# Mutating a minibinder against an Aeromonas glycosyltransferase-like protein

The target was a glycosyltransferase 2-like domain-containing protein from Aeromonas, possibly a single domain of it.

Target sequence: MINNYLQQDYENKELIVVINTDDNDLSHVKDKLSKIQNVKLAQLSAALTLGECLNKAVELSKGDIVAKLDDDDIYGKSYISDAILALDYSGADVVGKDSHLAYVESMDKTFLIREGKDCRFSEFIIGASLVIRRTVFEKVTFHNKNRGEDSQFLKDCNDKKITIYSSDIYNYITIRSKNINNHTWKIDDQDFIKNAKFICNGLAKELYCI

The starting design was a helical minibinder of 68 residues: SSFPKRVREVLKKYAKEFREIRSLVKEGRVDDALELLDEVAEEFGASKRVYRELRKIVDSFIDPYVLN

Computed backbone of the complex, before any changes:
Amino acid sequence: MINNYLQQDYENKELIVVINTDDNDLSHVKDKLSKIQNVKLAQLSAALTLGECLNKAVELSKGDIVAKLDDDDIYGKSYISDAILALDYSGADVVGKDSHLAYVESMDKTFLIREGKDCRFSEFIIGASLVIRRTVFEKVTFHNKNRGEDSQFLKDCNDKKITIYSSDIYNYITIRSKNINNHTWKIDDQDFIKNAKFICNGLAKELYCI
Amino acid sequence: SSFPKRVREVLKKYAKEFREIRSLVKEGRVDDALELLDEVAEEFGASKRVYRELRKIVDSFIDPYVLN
């Protein structure tokens, strides 16, 4: 989580950490964060949804561009820098990944998902890759839900004619864990790769996170 | 592979030109946009692989019905 933020080569950034727990002892987290510049920690009630937590994080932030990072995925050092470049050259309001790499732990293999959907305006990008101009939030916020908040956000963007650009396939790898209970969508690995292109055995981090 | 790093270099160095390329495409001036892309690629010394990736980006600005 923090490592994905710290590895980013883009310097003008801040991190908003939201912990939705009723636990009163956050000293370990506070100690870990105390050495990092431009970090804010907010504790929110465990009763709040993911959508509510995301909206609060946006409220606490000040940057012109908001990037949502998933804890379990791999973000290359140039992920944010390339996303900002893509906002610039495309002129889009939102950028992210449609075609992307996935590492399937059970198979120890890396696949390319939705080959051909990169470098184009799109109605869809994956929720772990949302990079959003702040002005978008004047028209669209995350819905109050724990599942599908990203899908609904994108639907609202499309309904309001907010432009979305699917960028390159680099600097992002999603991790499909062996434990299917960790997956939001809980489909088996064979269905997950049904239309994917095999890339290599093992994790392709060093070849594709550059 | 170093070619994604080279693509990044071009997009950073020639950010103004890529905004102009996009604007030219939106005006229906695709030939002018591709000519500007070729000038950028030549000045940078882009390899065939780098050029192909830059062209893919420029192609993403083009409405197929406008190209006829």

The site comprised a target helix bearing Asp82, Leu85, Asp88, Tyr89 and Ser90, strands bearing Cys119, Arg120, Phe121 and Tyr165, and nearby loops. The binder faced it with its first and third helices.

All structures here were modeled, so every binding effect is a prediction, not a measurement. Each design was built on the incumbent, the best so far, and compared with it. Three-letter names denote target residues; binder residues are spelled out.

## Isoleucine 57 to threonine

Isoleucine 57, in the third helix, rested against Tyr89. Against the target, the threonine form was predicted to perform far worse than the incumbent. Threonine touched Tyr165 instead, and being smaller and polar, it probably made a poor cover for the Tyr89 ring.

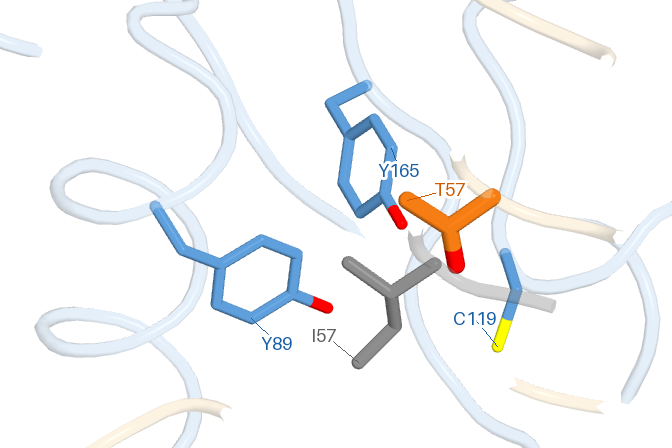
Isoleucine 57 to threonine near Tyr89, Cys119 and Tyr165, with the old side chain gray, the new one orange and target residues blue. Only one of the repeated predictions is pictured each time, with dashes for its possible hydrogen bonds; a bond that most other predictions lack is treated as absent in the text.

## Proline 4 to valine, phenylalanine 61 to leucine

Proline 4, early in the first helix, touched Tyr170 and Ile210, while phenylalanine 61, in the third, met Tyr89. According to the prediction, this variant bound better, and it became the incumbent. Valine kept proline's partners, leucine settled against Ser90 and Phe121, and isoleucine 57 gained Cys119. The more flexible leucine may have seated its helix better, though neither mutation was tried alone.

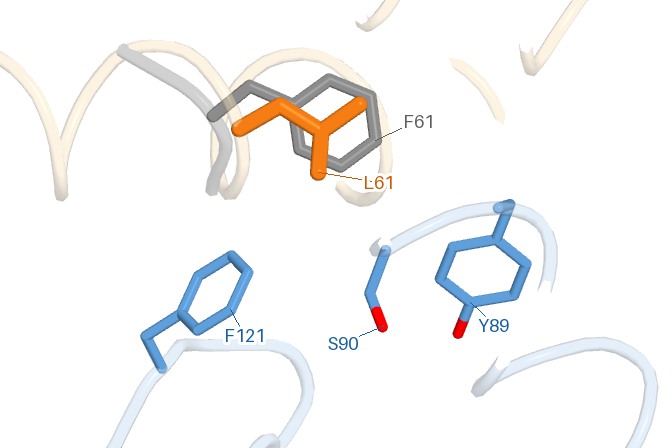
Phenylalanine 61 to leucine, with Tyr89, Ser90 and Phe121.

## Leucine 11 to proline, lysine 12 to asparagine

These first-helix neighbors contacted Tyr89 and Leu85, respectively. With both mutations in the sequence, predicted affinity was far lower. The binder could not be placed reliably on the target. Proline lacks the amide hydrogen a helix needs, making it the likelier cause.

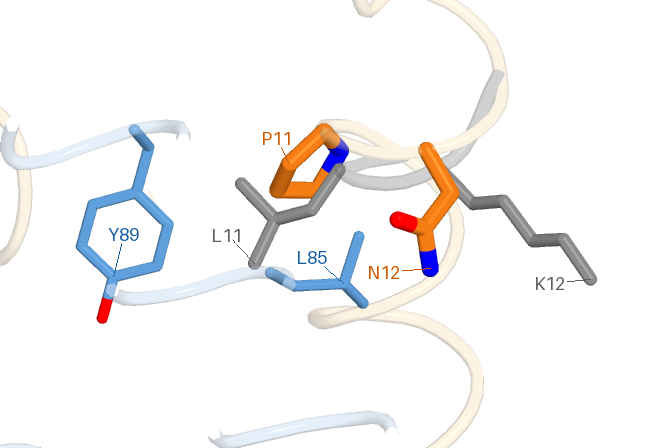
Leucine 11 to proline and lysine 12 to asparagine, laid onto the earlier design's pose beside Leu85 and Tyr89.

## Lysine 12 to leucine, phenylalanine 18 to isoleucine

Lysine 12 lay against Leu85, and phenylalanine 18, farther along the helix, grazed Tyr89. The modeled double mutant performed worse than the incumbent. Leucine kept Leu85 and isoleucine engaged Tyr89 more fully, so the contacts did not explain the decline.

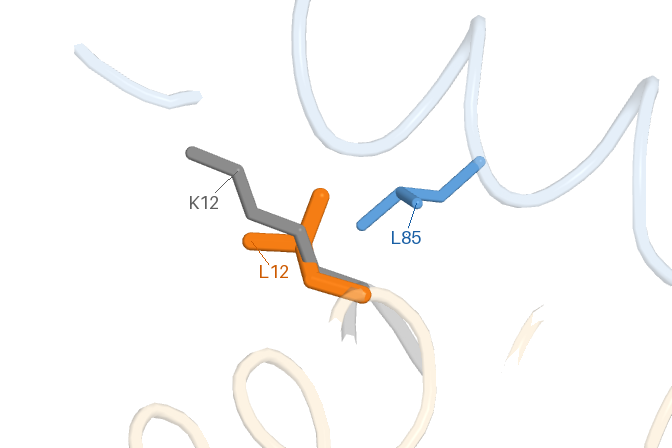
Lysine 12 to leucine beside Leu85.

## Arginine 8 to lysine, leucine 61 to methionine

Arginine 8, in the first helix, formed a salt bridge with Asp82 and a hydrogen bond to the Ile210 backbone; leucine 61 touched Ser90 and Phe121. The variant was predicted to bind far worse. Lysine preserved both polar interactions, but methionine only brushed Tyr89, and isoleucine 57 lost Cys119. Looser third-helix packing may have contributed, although the mutations could not be separated.

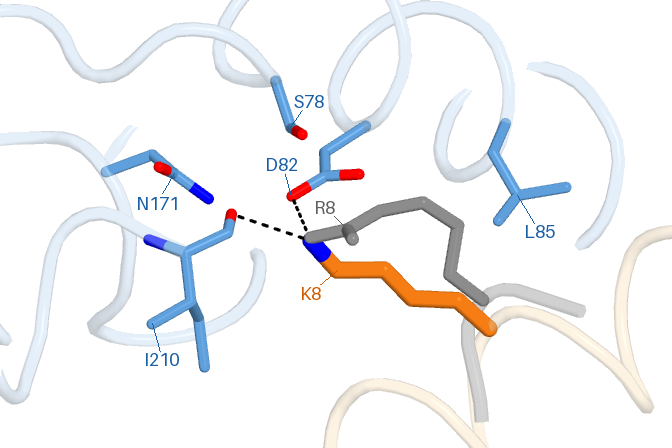
Arginine 8 to lysine, with Ser78, Asp82 and Ile210.

## Alanine 15 to valine

Alanine 15, midway along the first helix, just reached Asp88. With valine there, expected affinity was essentially unchanged. The contact stayed marginal, and a carboxylate presumably offered little to a larger hydrocarbon.

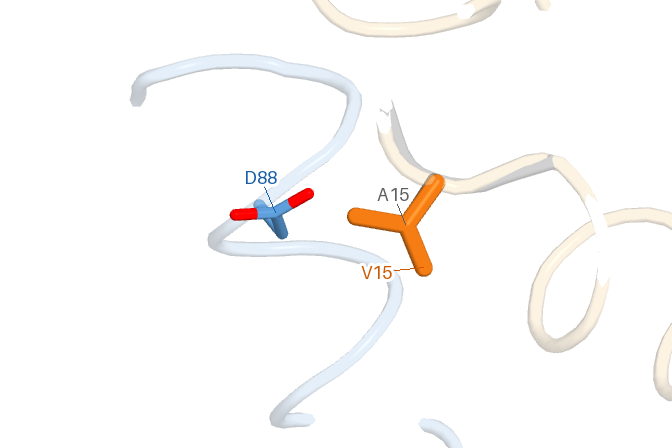
Alanine 15 to valine beside Asp88.

## Isoleucine 57 to valine, serine 60 to glutamine

Isoleucine 57 covered Tyr89 and Cys119; serine 60, a turn away, touched Cys119 and hydrogen-bonded to Tyr165. This form performed far worse than the incumbent in the prediction. Valine made only glancing contacts, glutamine bonded to Arg120 instead, and binder arginine 22 lost its bonds to the target backbone. Shortening one side chain while lengthening the other probably disturbed a close fit.

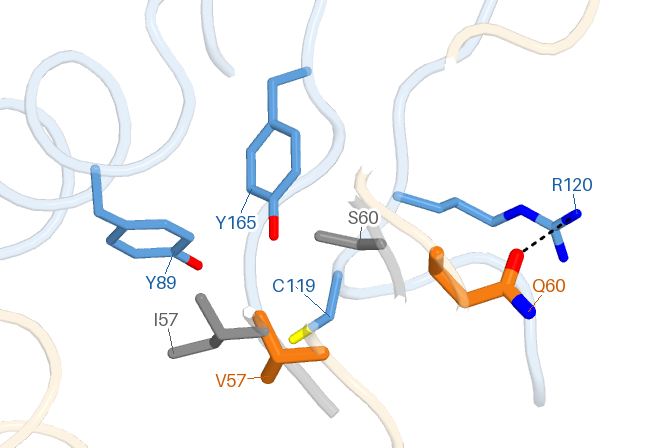
Isoleucine 57 to valine and serine 60 to glutamine, with Tyr89, Cys119, Arg120 and Tyr165.

## Proline 64 to tyrosine

Proline 64, late in the third helix, touched Phe121. The tyrosine variant was predicted to bind better and became the incumbent. Tyrosine retained Phe121 and also reached Thr163, so its broad ring likely buried more of the target's surface.

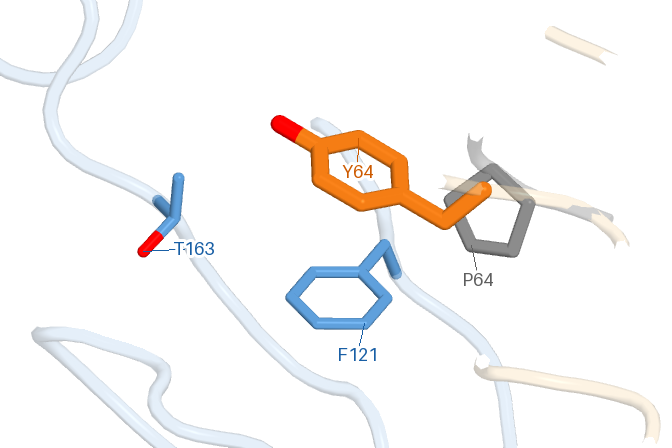
Proline 64 to tyrosine, with Phe121 and Thr163.

## Arginine 8 to valine, phenylalanine 18 to glutamate

Arginine 8 held Asp82, Ser78 and the Ile210 backbone, whereas phenylalanine 18 skimmed Tyr89. Once both were replaced, computed affinity fell sharply. Valine lost the polar interactions. Glutamate bonded to the Tyr89 backbone but brought negative charge near Asp88, whose salt bridge with binder arginine 19 disappeared. Either mutation could have been a poor match for this acidic helix.

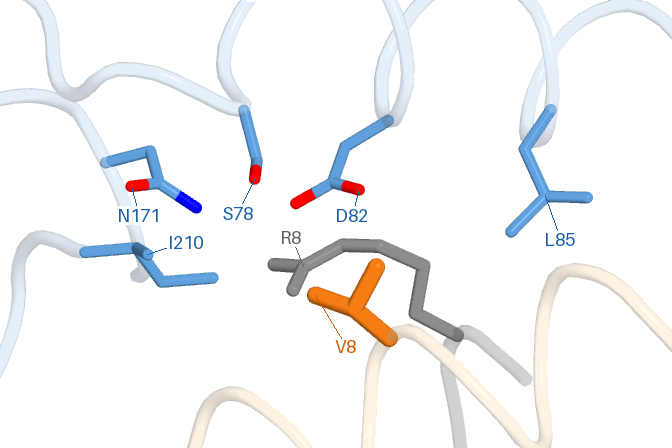
Arginine 8 to valine, with Ser78, Asp82 and Ile210.

## Phenylalanine 3 to histidine, aspartate 63 to glutamate

Phenylalanine 3, near the amino terminus, grazed Tyr170, and aspartate 63, in the third helix, had no consistent partner. The modeled form performed on a par with the incumbent. Histidine stayed peripheral, while glutamate reached Arg120 in a salt bridge, perhaps too exposed to water to add much.

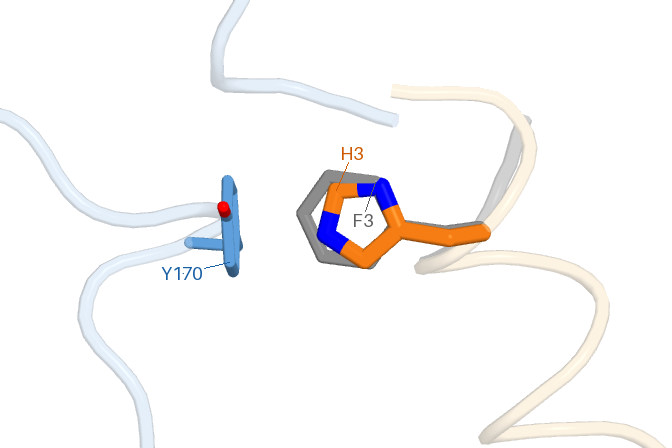
Phenylalanine 3 to histidine beside Tyr170.

## Phenylalanine 3 to isoleucine

This mutation removed the ring that brushed Tyr170. According to the prediction, the variant bound about as well as the incumbent. Isoleucine made no lasting contact, suggesting that the ring had contributed little.

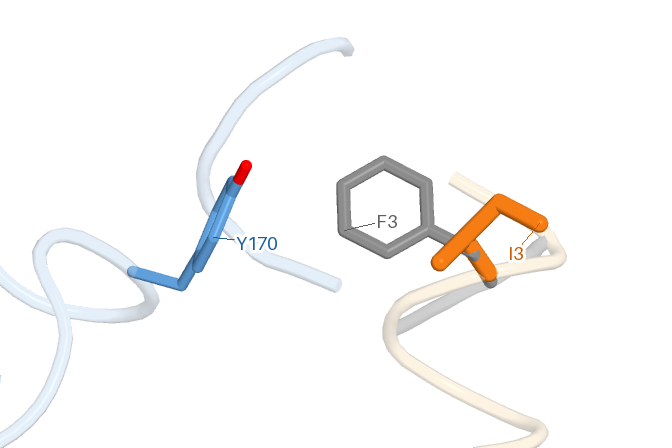
Phenylalanine 3 to isoleucine near Tyr170.

## Isoleucine 57 and serine 60 to glutamine

Isoleucine 57 sat against Tyr89 and Cys119, with serine 60 bonded to Tyr165. With glutamine at both positions, predicted affinity was much lower. The glutamines touched Tyr89 and Arg120, respectively, but the Tyr165 bond vanished, as did the salt bridge from binder lysine 56 to Asp118. Long polar side chains apparently fitted this patch poorly.

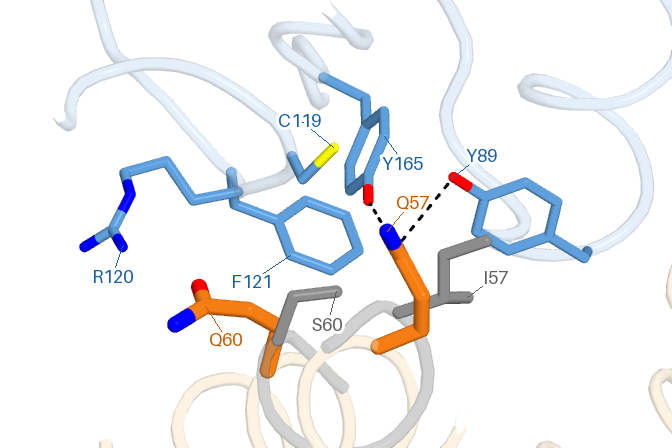
Isoleucine 57 and serine 60 to glutamine, with Tyr89, Cys119, Arg120 and Tyr165.

## Valine 4 to alanine, lysine 12 to asparagine

Valine 4 contacted Tyr170 and Ile210, and lysine 12 contacted Leu85. This form was predicted to perform about level with the incumbent. Both smaller residues kept those partners. The tolerance of asparagine 12 further implicated proline 11 in the earlier collapse.

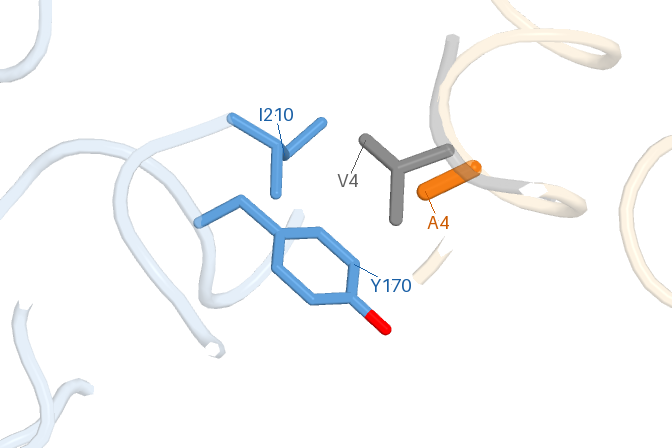
Valine 4 to alanine, with Tyr170 and Ile210.

## Serine 60 to phenylalanine, tyrosine 64 to valine

Serine 60 bonded to Tyr165, while tyrosine 64 spanned Phe121 and Thr163. The variant bound far worse in the prediction. Phenylalanine touched Ser90, Arg120, Phe121 and Tyr165 but could not keep the hydrogen bond, and valine lost Thr163. The bulky ring may have crowded its binder neighbors, since isoleucine 57 lost Cys119 and leucine 61 lost Ser90.

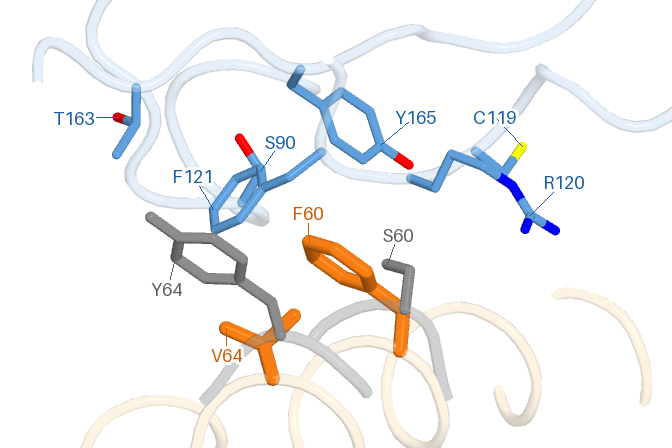
Serine 60 to phenylalanine and tyrosine 64 to valine, with Ser90, Phe121, Thr163 and Tyr165.

## Arginine 8 to lysine, tyrosine 64 to phenylalanine

Arginine 8 linked Asp82, Ser78 and Ile210; tyrosine 64 lay across Phe121 and Thr163. With these mutations, expected affinity was lower. Phenylalanine kept both partners, whereas lysine held only Asp82, and binder positions 57 and 60 lost Cys119. Arginine's branched head may engage several partners more readily, though the missing tyrosine hydroxyl could also have mattered.

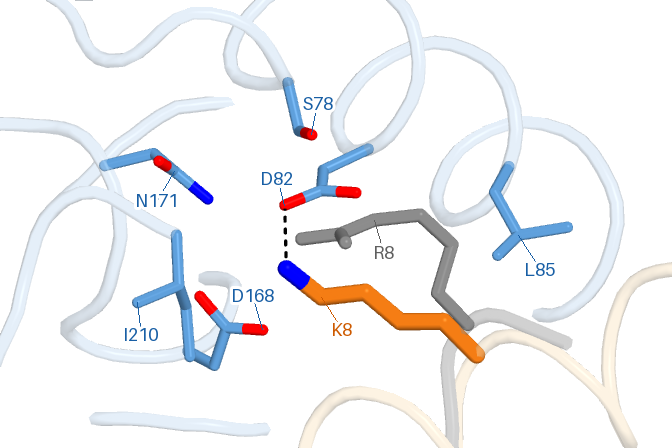
Arginine 8 to lysine, with Ser78, Asp82 and Ile210.

## Arginine 22 to leucine

Arginine 22, late in the first helix, bonded to the Asp88 and Tyr89 backbone and touched Ser90 and Gly91. The leucine form was predicted to match the incumbent, roughly. Leucine retained only Ser90, and binder arginine 19 lost its Asp88 salt bridge, so these polar contacts seemed dispensable.

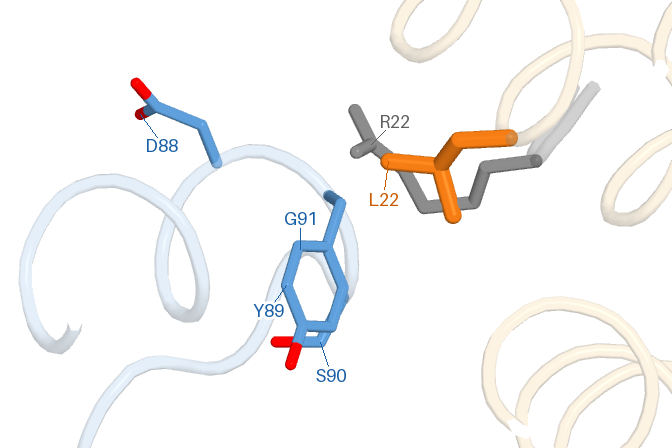
Arginine 22 to leucine, with Asp88, Tyr89, Ser90 and Gly91.

## Lysine 56 to tyrosine, isoleucine 57 to tryptophan

Lysine 56 paired with Asp118, next to isoleucine 57 on Tyr89 and Cys119. According to the prediction, the variant bound far worse. Tyrosine gave up the salt bridge and bonded to Arg120, tryptophan met Tyr89 and Tyr165, and serine 60 lost its hydrogen bond. The large rings probably shifted the third helix.

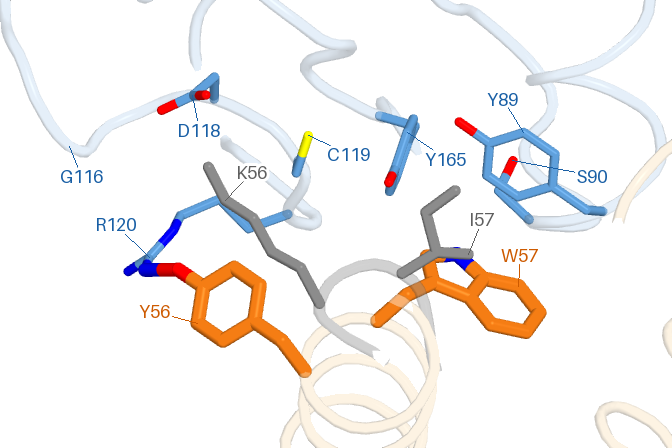
Lysine 56 to tyrosine and isoleucine 57 to tryptophan, with Tyr89, Asp118, Arg120 and Tyr165.

## Phenylalanine 3 to aspartate, leucine 11 to isoleucine

Phenylalanine 3 skimmed Tyr170, and leucine 11 nestled against Leu85 and Tyr89. After both mutations, computed affinity was about the same. Aspartate found no stable partner, while isoleucine kept leucine's, apparently supplying equivalent hydrophobic bulk.

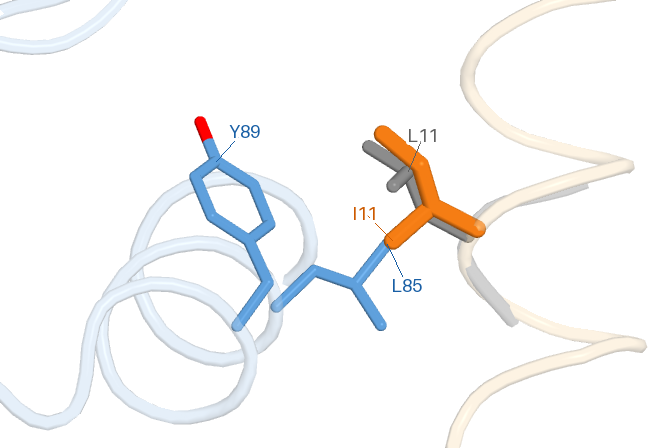
Leucine 11 to isoleucine, with Leu85 and Tyr89.

## What the target wants from a binder

The best design carried proline 4 to valine, phenylalanine 61 to leucine and proline 64 to tyrosine. It was predicted to bind far better than the start, with a confidently modeled interface.

Final sequence: SSFVKRVREVLKKYAKEFREIRSLVKEGRVDDALELLDEVAEEFGASKRVYRELRKIVDSLIDYYVLN

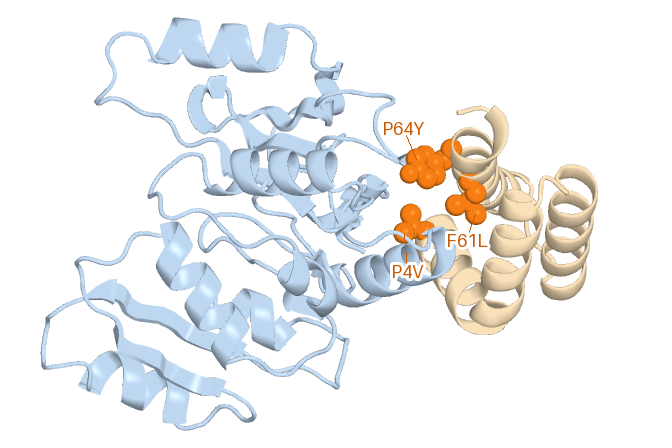
The final complex, with the target pale blue, the binder pale orange and side chains that differ from the start as orange spheres.

The predictions favored a closely fitted third helix: isoleucine 57 on Tyr89 and Cys119, a small serine 60 bonded to Tyr165, leucine 61 on Ser90 and Phe121, and tyrosine 64 across Phe121 and Thr163, with lysine 56 facing Asp118. In the first helix they favored arginine 8 at Asp82 and Ile210, and a branched hydrophobic residue at 11 over Leu85 and Tyr89. Much of this evidence came from paired mutations, so individual assignments remain inferences.

Binder positions 3, 4, 15, 22 and 63 tolerated the alternatives tried, and 12 accepted asparagine. The predictions argued against proline within the first helix, negative charge beside Asp88, bulk at 60, and smaller, larger or more polar replacements for isoleucine 57.